# Designing a nanobody against a bacterial PIN domain nuclease

Target, the PIN domain nuclease of a bacterial toxin-antitoxin system: MKLLLDTQAFLWMQVSPERLGPKAIRLVQDPANELLLSSASSWEIAIKYAIDKLPLPEPPSKYVPDRMASSGVTALPIAHSHALHVADLPQHHRDPFDRLIIAQARMDRLTVLTADRTFDKYDVKVRWAA

Starting nanobody, numbered sequentially along the chain like the target: QVQLVESGGGLVQAGGTLKLSCAASGSLSGFLDLAWYRQAPGKQRELVASIFFDGRTDYADSVKGRFTISKDNAENTLYLRMNSLKPEDTAVYYCKAGRLYSSGPLSYWGQGTQVTVSS

Predicted complex (target, then binder):
């Protein structure tokens, strides 16, 4: 299956891989599954780094691509249709990054890997990171 | 380089309350993942509660609604407030701080503080 990582799940894989639950570990390690990271997550990481709210050992323009490569994570670009689909989502989140990830998952028929139980309130397939 | 020192453990009756503290020798704001673990005799160490850099918290099912994790960046201290304690909460409680380093993840652990809950 195609697994869309939310930002927290991706960062957990890097900083605290032991935090992934046994089901999540099996999903991430299964070669039949494709791991995806949205440009929305890269954007969130870049913004939070720039305002000193996310400490990284190197700039995100190096850190994120290097860790995606070492973790077997494929880039998922944002299309205009993804961004516009956000308007159709119910108002369970205020975080624009999470809402864009949900819109992409709905339109591209992706399963989201997340620890945020709020994702279950949307019409998207979810697998739990923890 | 960073030392973590837990305090606030002790003996308490079932139904009681304790507040654990984890004092860090350096800034907590440089850590992405701060957590409390516990280990009961003869068991593996297990996650109790965590707080991520953006303030999101997570709790083991066995402690949800009873325990609260928090941090104070000005005091460089991580807290665990434990309410409605049960004998099964008896364990050594450890503080953990995780950060990214250029060669991979780096975690620091405290020495632990004993919590004993009598029936």
């Amino acid at each position: 299956m195609k697994l869309l990582l939310d930002t927290q799940a991706f960062l957990w894989m890097q900083v605290s891989p032991e935090r992934l639950g046994p089901k999540a570990i099996r999903l991430v390690q299964d070669p039949a599954n494709e791991l995806l990271l949205s440009s929305a997550s890269s954007w969130e990481i870049a913004i939070k780094y720039a305002i000193d709210k996310l400490p990284l050992p190197e700039p995100p323009s190096k850190y994120v691509p290097d860790r995606m490569a070492s973790s077997g994570v494929t880039a998922l670009p944002i299309a205009h249709s993804h961004a516009l689909h956000v308007a159709d989502l119910p108002q369970h989140h205020r975080d624009p990054f999470d809402r864009l990830i949900i819109a992409q998952a709905r339109m591209d028929r992706l399963t989201v890997l997340t620890a945020d139980r709020t994702f279950d309130k949307y019409d998207v397939k979810v697998r739990w990171a923890a | 380089q960073v030392q973590l020192v837990e305090s606030g453990g002790g003996l308490v009756q079932a139904g009681g309350t304790l507040k654990l503290s984890c004092a860090a020798s350096g800034s907590l704001s440089g850590f992405l993942d701060l957590a409390w673990y516990r280990q009961a005799p003869g068991k593996q160490r297990e996650l109790v509660a965590s707080i991520f850099f953006d303030g999101r918290t997570d709790y083991a099912d066995s402690v949800k609604g009873r325990f609260t994790i928090s941090k104070d960046n000005a005091e460089n201290t991580l807290y665990l407030r434990m309410n409605s304690l049960k004998p099964e909460d008896t364990a050594v409680y450890y503080c953990k701080a995780g950060r990214l380093y250029s060669s991979g993840p780096l975690s620091y652990w405290g020495q632990g503080t004993q919590v004993t809950v009598s029936s």

Every structure and outcome here is a computer prediction rather than a laboratory measurement.

## Step 1: L100F and P105L

Do L100F and P105L, both in CDR3, make a better or a worse binder?

Result: A worse binder is predicted. Both replacements add hydrophobic bulk, but neither design docks convincingly, so the comparison is uncertain and no contacts explain it. The starting design remains the running best.

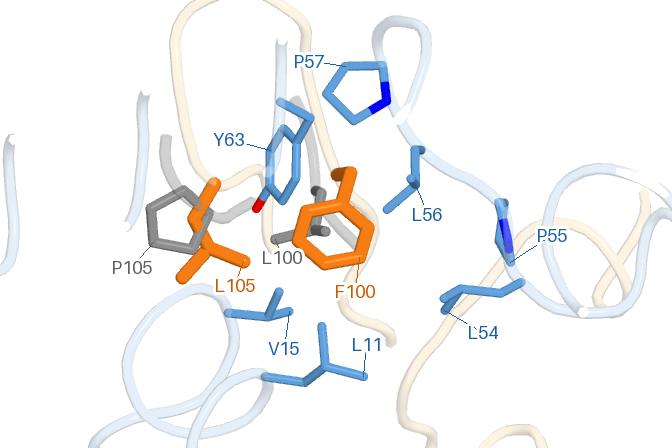
L100F and P105L with target L11, V15, L54, P55 and Y63; in close-ups, old side chains are gray, new ones orange and target residues blue. These views use one predicted model apiece and draw its polar contacts as dashes; the text follows the consensus of the predictions, so the two can differ.

## Step 2: D54R and Y101R

What do D54R in CDR2 and Y101R in CDR3 mean for target engagement?

Result: Engagement is predicted to weaken. The arginines make the binder more positive, but there is still no reliable binding mode to confirm or explain the decline. Both are dropped.

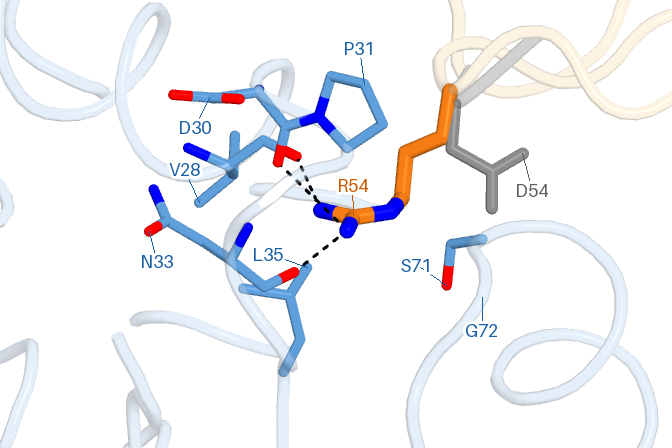
D54R with target V28, D30, P31 and N33, the old binder laid onto the new pose.

## Step 3: R56K and P105S

Which way do R56K in CDR2 and P105S in CDR3 shift affinity?

Result: Sharply upward, in the prediction. A credible complex appears, with binder K56 hydrogen bonding to target Q8. Binder S105 rests against target V15 and hydrogen bonds to the backbone of target Q14. Serine offers a hydroxyl and a flexibility that proline lacks, which may help, though either replacement could be responsible. Both enter the running best.

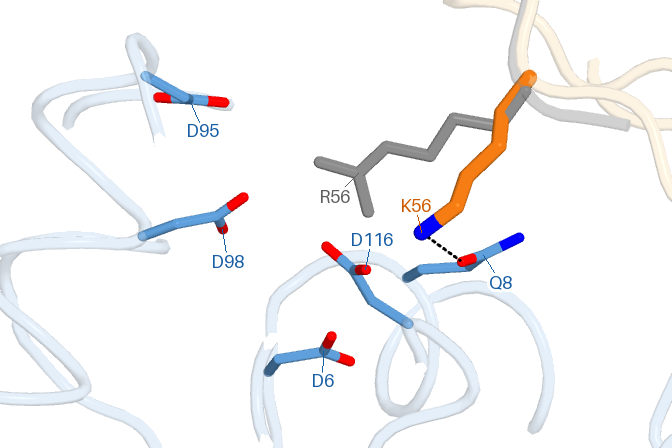
R56K with target D6, Q8, D95, D98 and D116.

## Step 4: F53N and R99L

Is the variant with F53N in CDR2 and R99L in CDR3 predicted to bind more strongly?

Result: No, it appears to bind far more weakly. Binder F53 lay against target L11, K48 and L54, while binder R99 only grazed target V15. The variant has no dependable pose. Polar asparagine may suit that greasy patch poorly, but losing the arginine could also matter. Neither is kept.

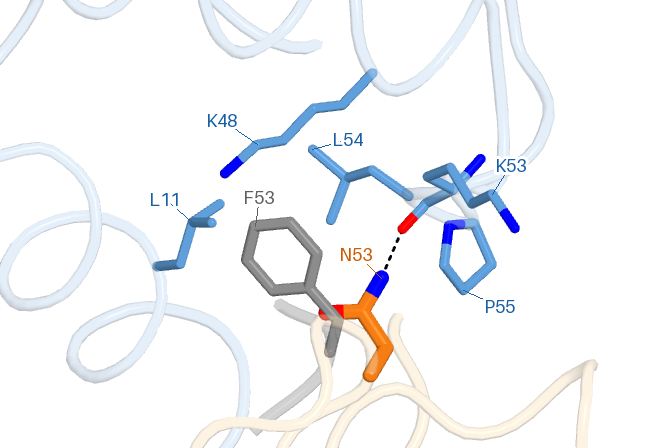
F53N with target L11, K48, K53, L54 and P55.

## Step 5: F53W and G98D

Is affinity likely to be gained or lost with F53W in CDR2 and G98D in CDR3?

Result: Likely neither; predicted affinity holds. Binder W53 covers target L11, K48 and L54 just as phenylalanine did. Where glycine skimmed target V15, binder D98 hydrogen bonds to target S16 but sits near the like-charged target E18. Binder F52 gains contact with target V15, and binder S105 loses its bond to target Q14. Gains and losses may cancel, and the running best stands.

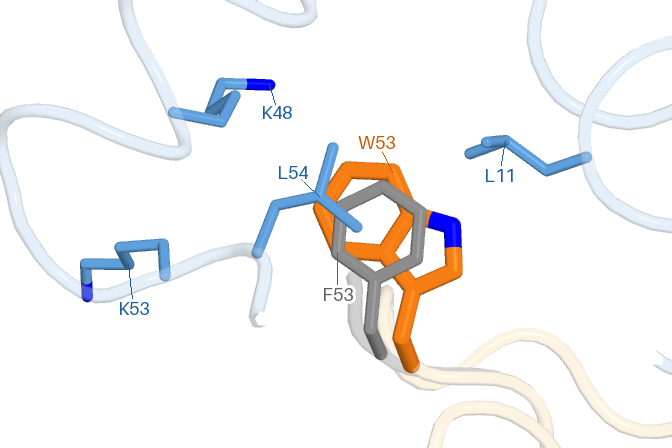
F53W with target L11, K48, K53 and L54.

## Step 6: D58N and G98D

Does pairing D58N in CDR2 with G98D in CDR3 give a better or a worse binder?

Result: A far better binder is predicted. Binder position 58 trades a salt bridge with target R19 for light contact with target Q8, W12, R19 and A115. Binder D98 again bonds to target S16 near E18. Binder K56 gains a salt bridge to the target's own D98, and the backbone of binder S103 bonds to target R67. On the debit side, binder D54 nears the like-charged target E44, and binder S105 loses its bond to target Q14.

G98D brought no net gain alongside F53W, which points toward D58N without isolating it. A neutral amide may let the loop settle more favorably. Both replacements are carried forward.

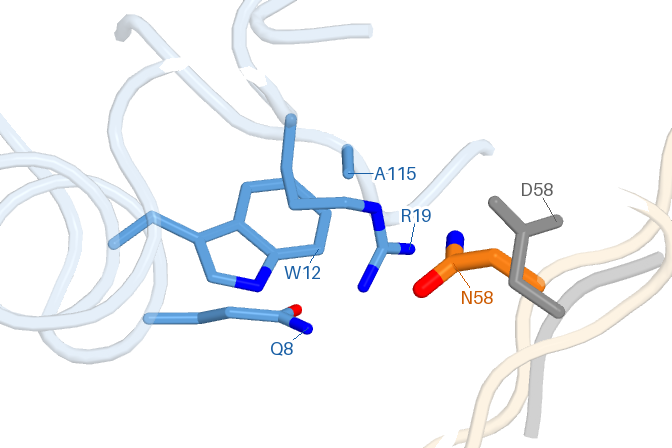
D58N with target Q8, W12, R19 and A115.

## Step 7: D33Y and F53I

What follows for engagement from D33Y in CDR1 and F53I in CDR2?

Result: Far weaker engagement is expected, and the model can no longer place the binder reliably. Binder D33 had a salt bridge with target R19 and a hydrogen bond to target S16, and uncharged tyrosine cannot replace the bridge. Isoleucine also reshapes the side chain facing target L11, K48 and L54, so the cause is ambiguous. Both are discarded.

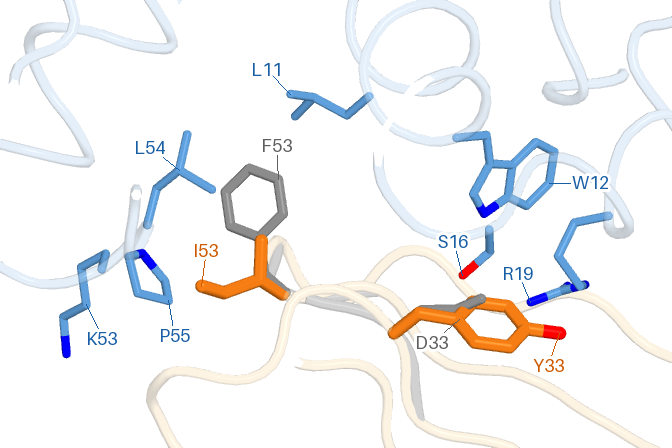
F53I and D33Y with target L11, S16, R19 and L54, the variant laid onto the earlier design's pose.

## Step 8: F52M and F53Y

In which direction do the CDR2 replacements F52M and F53Y move affinity?

Result: Downward; computed affinity drops steeply. Binder F52 nestled against target Q8, L11 and W12, and methionine no longer reaches L11. Binder Y53 keeps target L11 and L54 but loses K48. Binder L32 leaves target L54 and P55, and binder D33 loses its bond to target S16, although binder D98 gains target V15. The spreading losses suggest that the loops seat differently. The running best is unchanged.

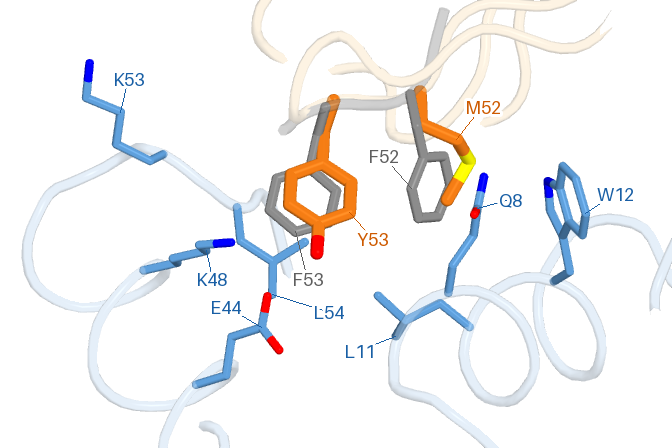
F53Y and F52M with target Q8, L11, W12, K48 and L54.

## Step 9: D33P and D98N

Should the variant with D33P in CDR1 and D98N in CDR3 bind more strongly?

Result: No, it is predicted to bind far more weakly, with no trustworthy pose. Both binder aspartates had hydrogen bonded to target S16. Asparagine would remove the like-charge pairing with target E18, but proline gives up the salt bridge to target R19 and constrains the backbone. As in step 7, losing D33 is a plausible cause. Neither replacement stays.

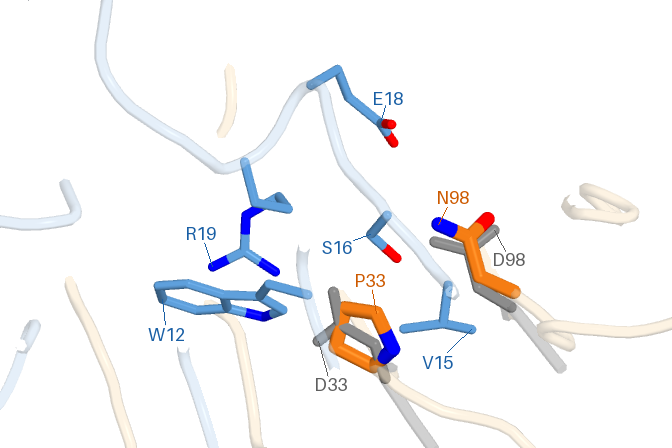
D33P and D98N with target S16, E18 and R19, the variant laid onto the earlier design's pose.

## Step 10: S50P and L100I

Do S50P in CDR2 and L100I in CDR3 gain or lose affinity?

Result: A large loss is predicted. Binder S50 hydrogen bonded to target R19; proline cannot, and leans on target W12 instead. Binder I100 keeps leucine's contacts with target V15, P57 and Y63 but loses Q14.

Binder Y37 picks up a bond to target R19, yet like charges meet: binder D54 with target D95, and binder K96 with target R19. Binder L32 also leaves target L54 and P55, and binder D33 releases target S16. Proline may be distorting its strand, and the pair is dropped.

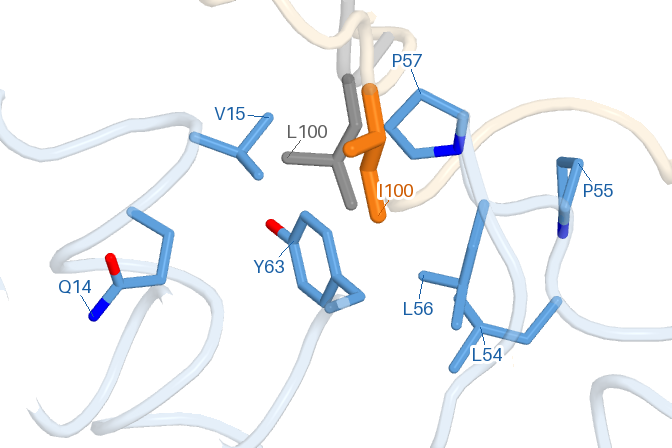
L100I with target Q14, V15, P57 and Y63.

## Step 11: G30L, S50A and F53I

Is the binder better or worse with G30L in CDR1 plus S50A and F53I in CDR2?

Result: Far worse, by prediction, and no convincing complex forms. Leucine adds bulk where binder G30 brushed target P55. Alanine removes the hydroxyl that bonded to target R19, and isoleucine replaces the ring beside target L11, K48 and L54. Any of these could be responsible, and none is retained.

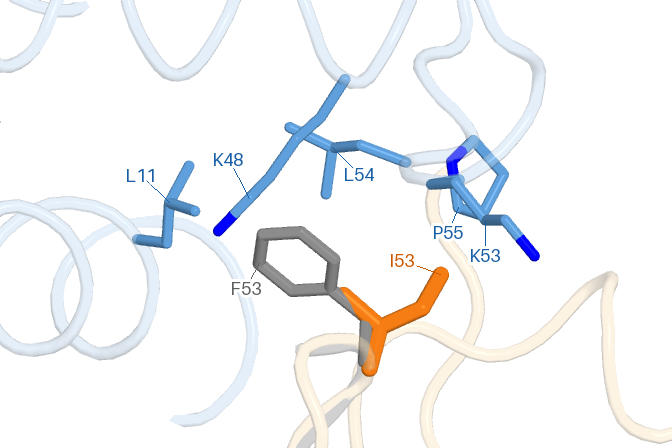
F53I with target L11, K48, K53, L54 and P55.

## Step 12: F52Y and S103L

How do F52Y in CDR2 and S103L in CDR3 affect engagement?

Result: It is expected to weaken greatly, and the pose becomes unreliable. Tyrosine adds a hydroxyl to the ring that fitted against target Q8, L11 and W12, where there may be no room for it. Binder S103 bonded to target R67 through its backbone, which leucine could in principle still do. That casts some suspicion on F52Y. Both are set aside.

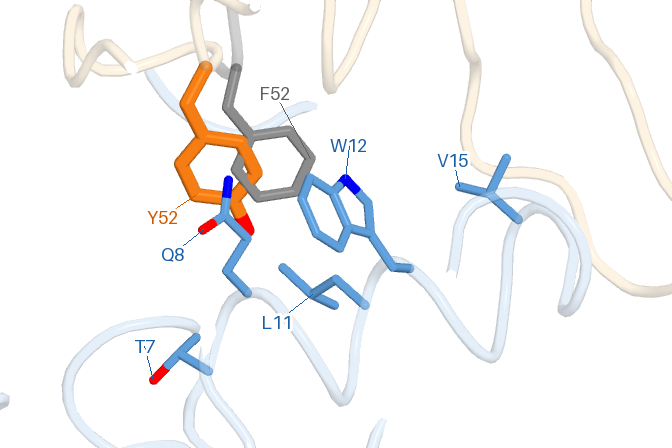
F52Y with target T7, Q8, L11, W12 and V15.

## Step 13: L32I, Y101E and S102T

Where does affinity go with L32I in CDR1 plus Y101E and S102T in CDR3?

Result: Upward; predicted affinity rises. Binder L32 touched target L11, V15, L54 and P55, whereas isoleucine keeps only L54. Binder E101 and T102 remain peripheral, E101 skimming target P57 and Y63, and T102 those residues plus E58 and R67. Binder S103 now bonds to target R67 through its side chain, and binder D98 settles against target V15.

Meanwhile, binder D33 loses target S16, binder L47 loses target R19, and binder F53 loses target L11. A better-seated CDR3 may outweigh this, but the contacts do not clearly explain the gain. All three replacements join the running best.

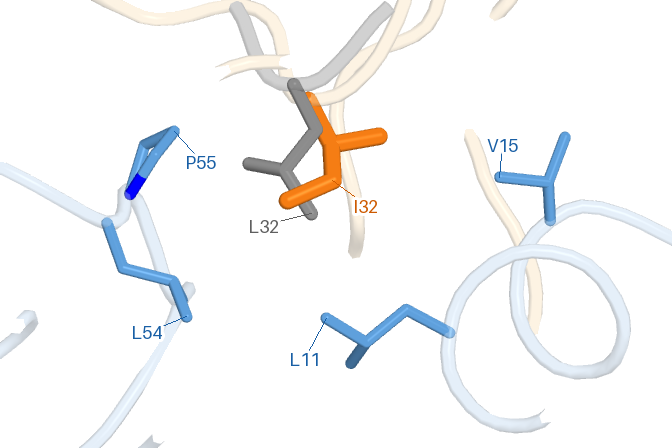
L32I with target L11, V15, L54 and P55.

## Step 14: I32F and S103A

Is stronger binding predicted with I32F in CDR1 and S103A in CDR3?

Result: No, it appears much weaker. Binder position 32 shifts from target L54 to L11 and V15, and alanine loses the hydrogen bond to target R67. Binder L100 slips off target Q14. Binder F53 regains target L11 and binder K96 forms a salt bridge with target E18, apparently without compensating. The larger ring may displace neighboring loops. Neither replacement is kept.

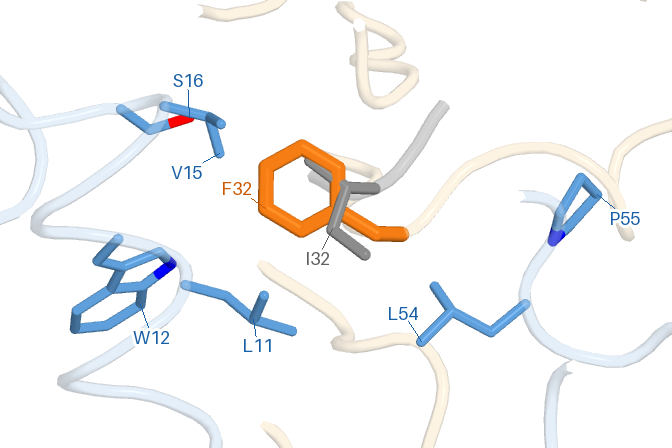
I32F with target L11, V15, L54 and P55.

## Step 15: F52Q and K56Y

Are F52Q and K56Y, both in CDR2, likely to gain or lose affinity?

Result: They are predicted to lose a great deal. Binder Q52 still touches target Q8 and W12 and adds a hydrogen bond to Q8, but loses L11. Binder K56, by now only lightly touching target Q8 and D98, becomes a tyrosine lying against Q8. Binder F53 trades target K48 and K53 for L11, binder I32 gains target P55, and binder K64 leaves the like-charged target R117. A new hydrogen bond may be poor payment for a hydrophobic ring. The running best stands.

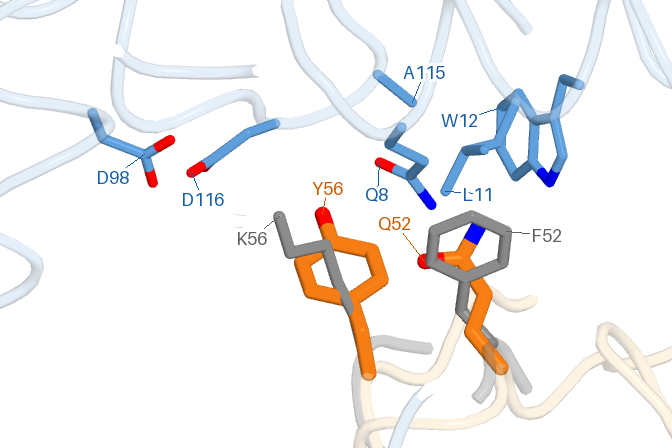
F52Q and K56Y with target Q8, L11, W12 and D98.

## Step 16: T102D and S103G

Do the CDR3 replacements T102D and S103G make a better or a worse binder?

Result: A far worse one is predicted. Where threonine made only light contacts, binder D102 puts a negative charge near target E58. Glycine loses the hydrogen bond to target R67. Repulsion and a looser loop are plausible causes, and both replacements are dropped.

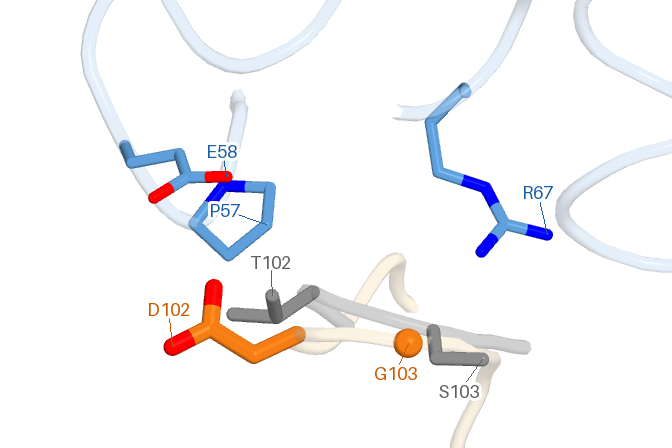
T102D and S103G with target P57, E58 and R67.

## Step 17: F53G and S103F

What consequence do F53G in CDR2 and S103F in CDR3 have for engagement?

Result: Predicted engagement is about the same. Binder F53 covered target K48, K53, L54 and P55, while glycine just brushes K53 and L54. Neighbors seem to compensate: binder F52 reaches target L54, and binder D54 forms a salt bridge with target K48. Binder F103 grazes target R67 and S70 without a hydrogen bond. Neither the ring at 53 nor that bond appears indispensable, so their loss may not explain the earlier declines. The running best is unchanged.

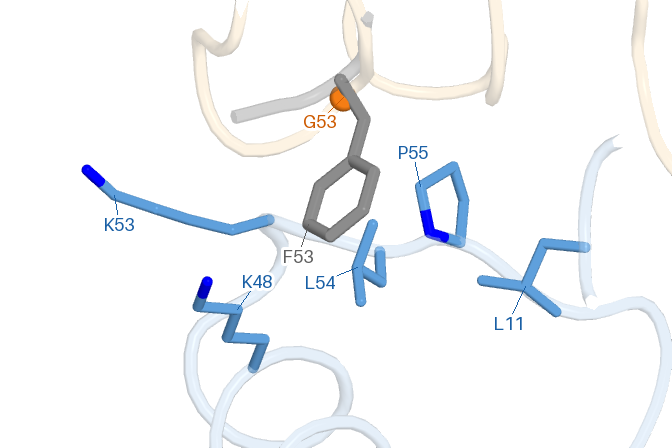
F53G with target L11, K48, K53, L54 and P55.

## The final design

The overall best comes from step 13 and carries L32I, R56K, D58N, G98D, Y101E, S102T and P105S. It has a confidently modelled interface and is predicted to bind far better than the start.

Final sequence: QVQLVESGGGLVQAGGTLKLSCAASGSLSGFIDLAWYRQAPGKQRELVASIFFDGKTNYADSVKGRFTISKDNAENTLYLRMNSLKPEDTAVYYCKADRLETSGSLSYWGQGTQVTVSS

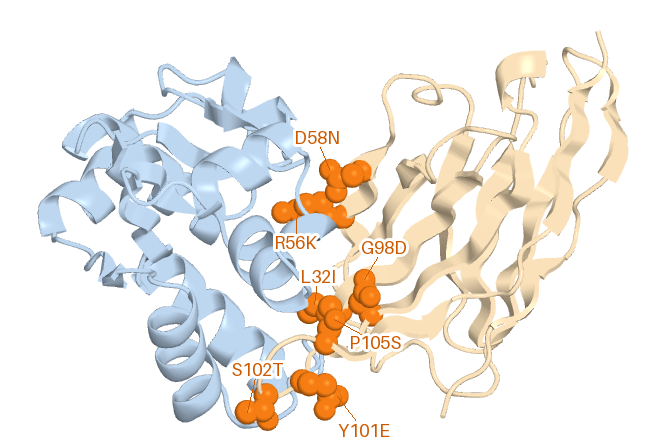
The whole final complex, with the target pale blue, the binder pale orange and side chains that differ from the start as orange spheres.

## What this target wants from a binder

The predictions favor hydrophobic cover for the target's helical stretch from Q8 to V15. Binder F52 sits against target Q8, L11 and W12, with neutral N58 also on W12. Binder L100 meets target Q14 and V15, while D98 and a small, polar S105 also rest on V15, the serine bonding to its backbone.

Polar partners are favored for target R19: an acid at binder position 33, which also bonds to target W12, and a hydroxyl at 50. At the edges, binder I32 and F53 cover the target loop around L54, and binder S103 bonds to target R67. Positions 53 and 103 can vary in some combinations.

The predictions argue against replacing binder F52, D33 or S50, since every such variant fared far worse. They also discourage an aromatic ring at binder position 32 and an acid at 102, beside target E58. Because replacements always came in groups, each of these preferences is an inference.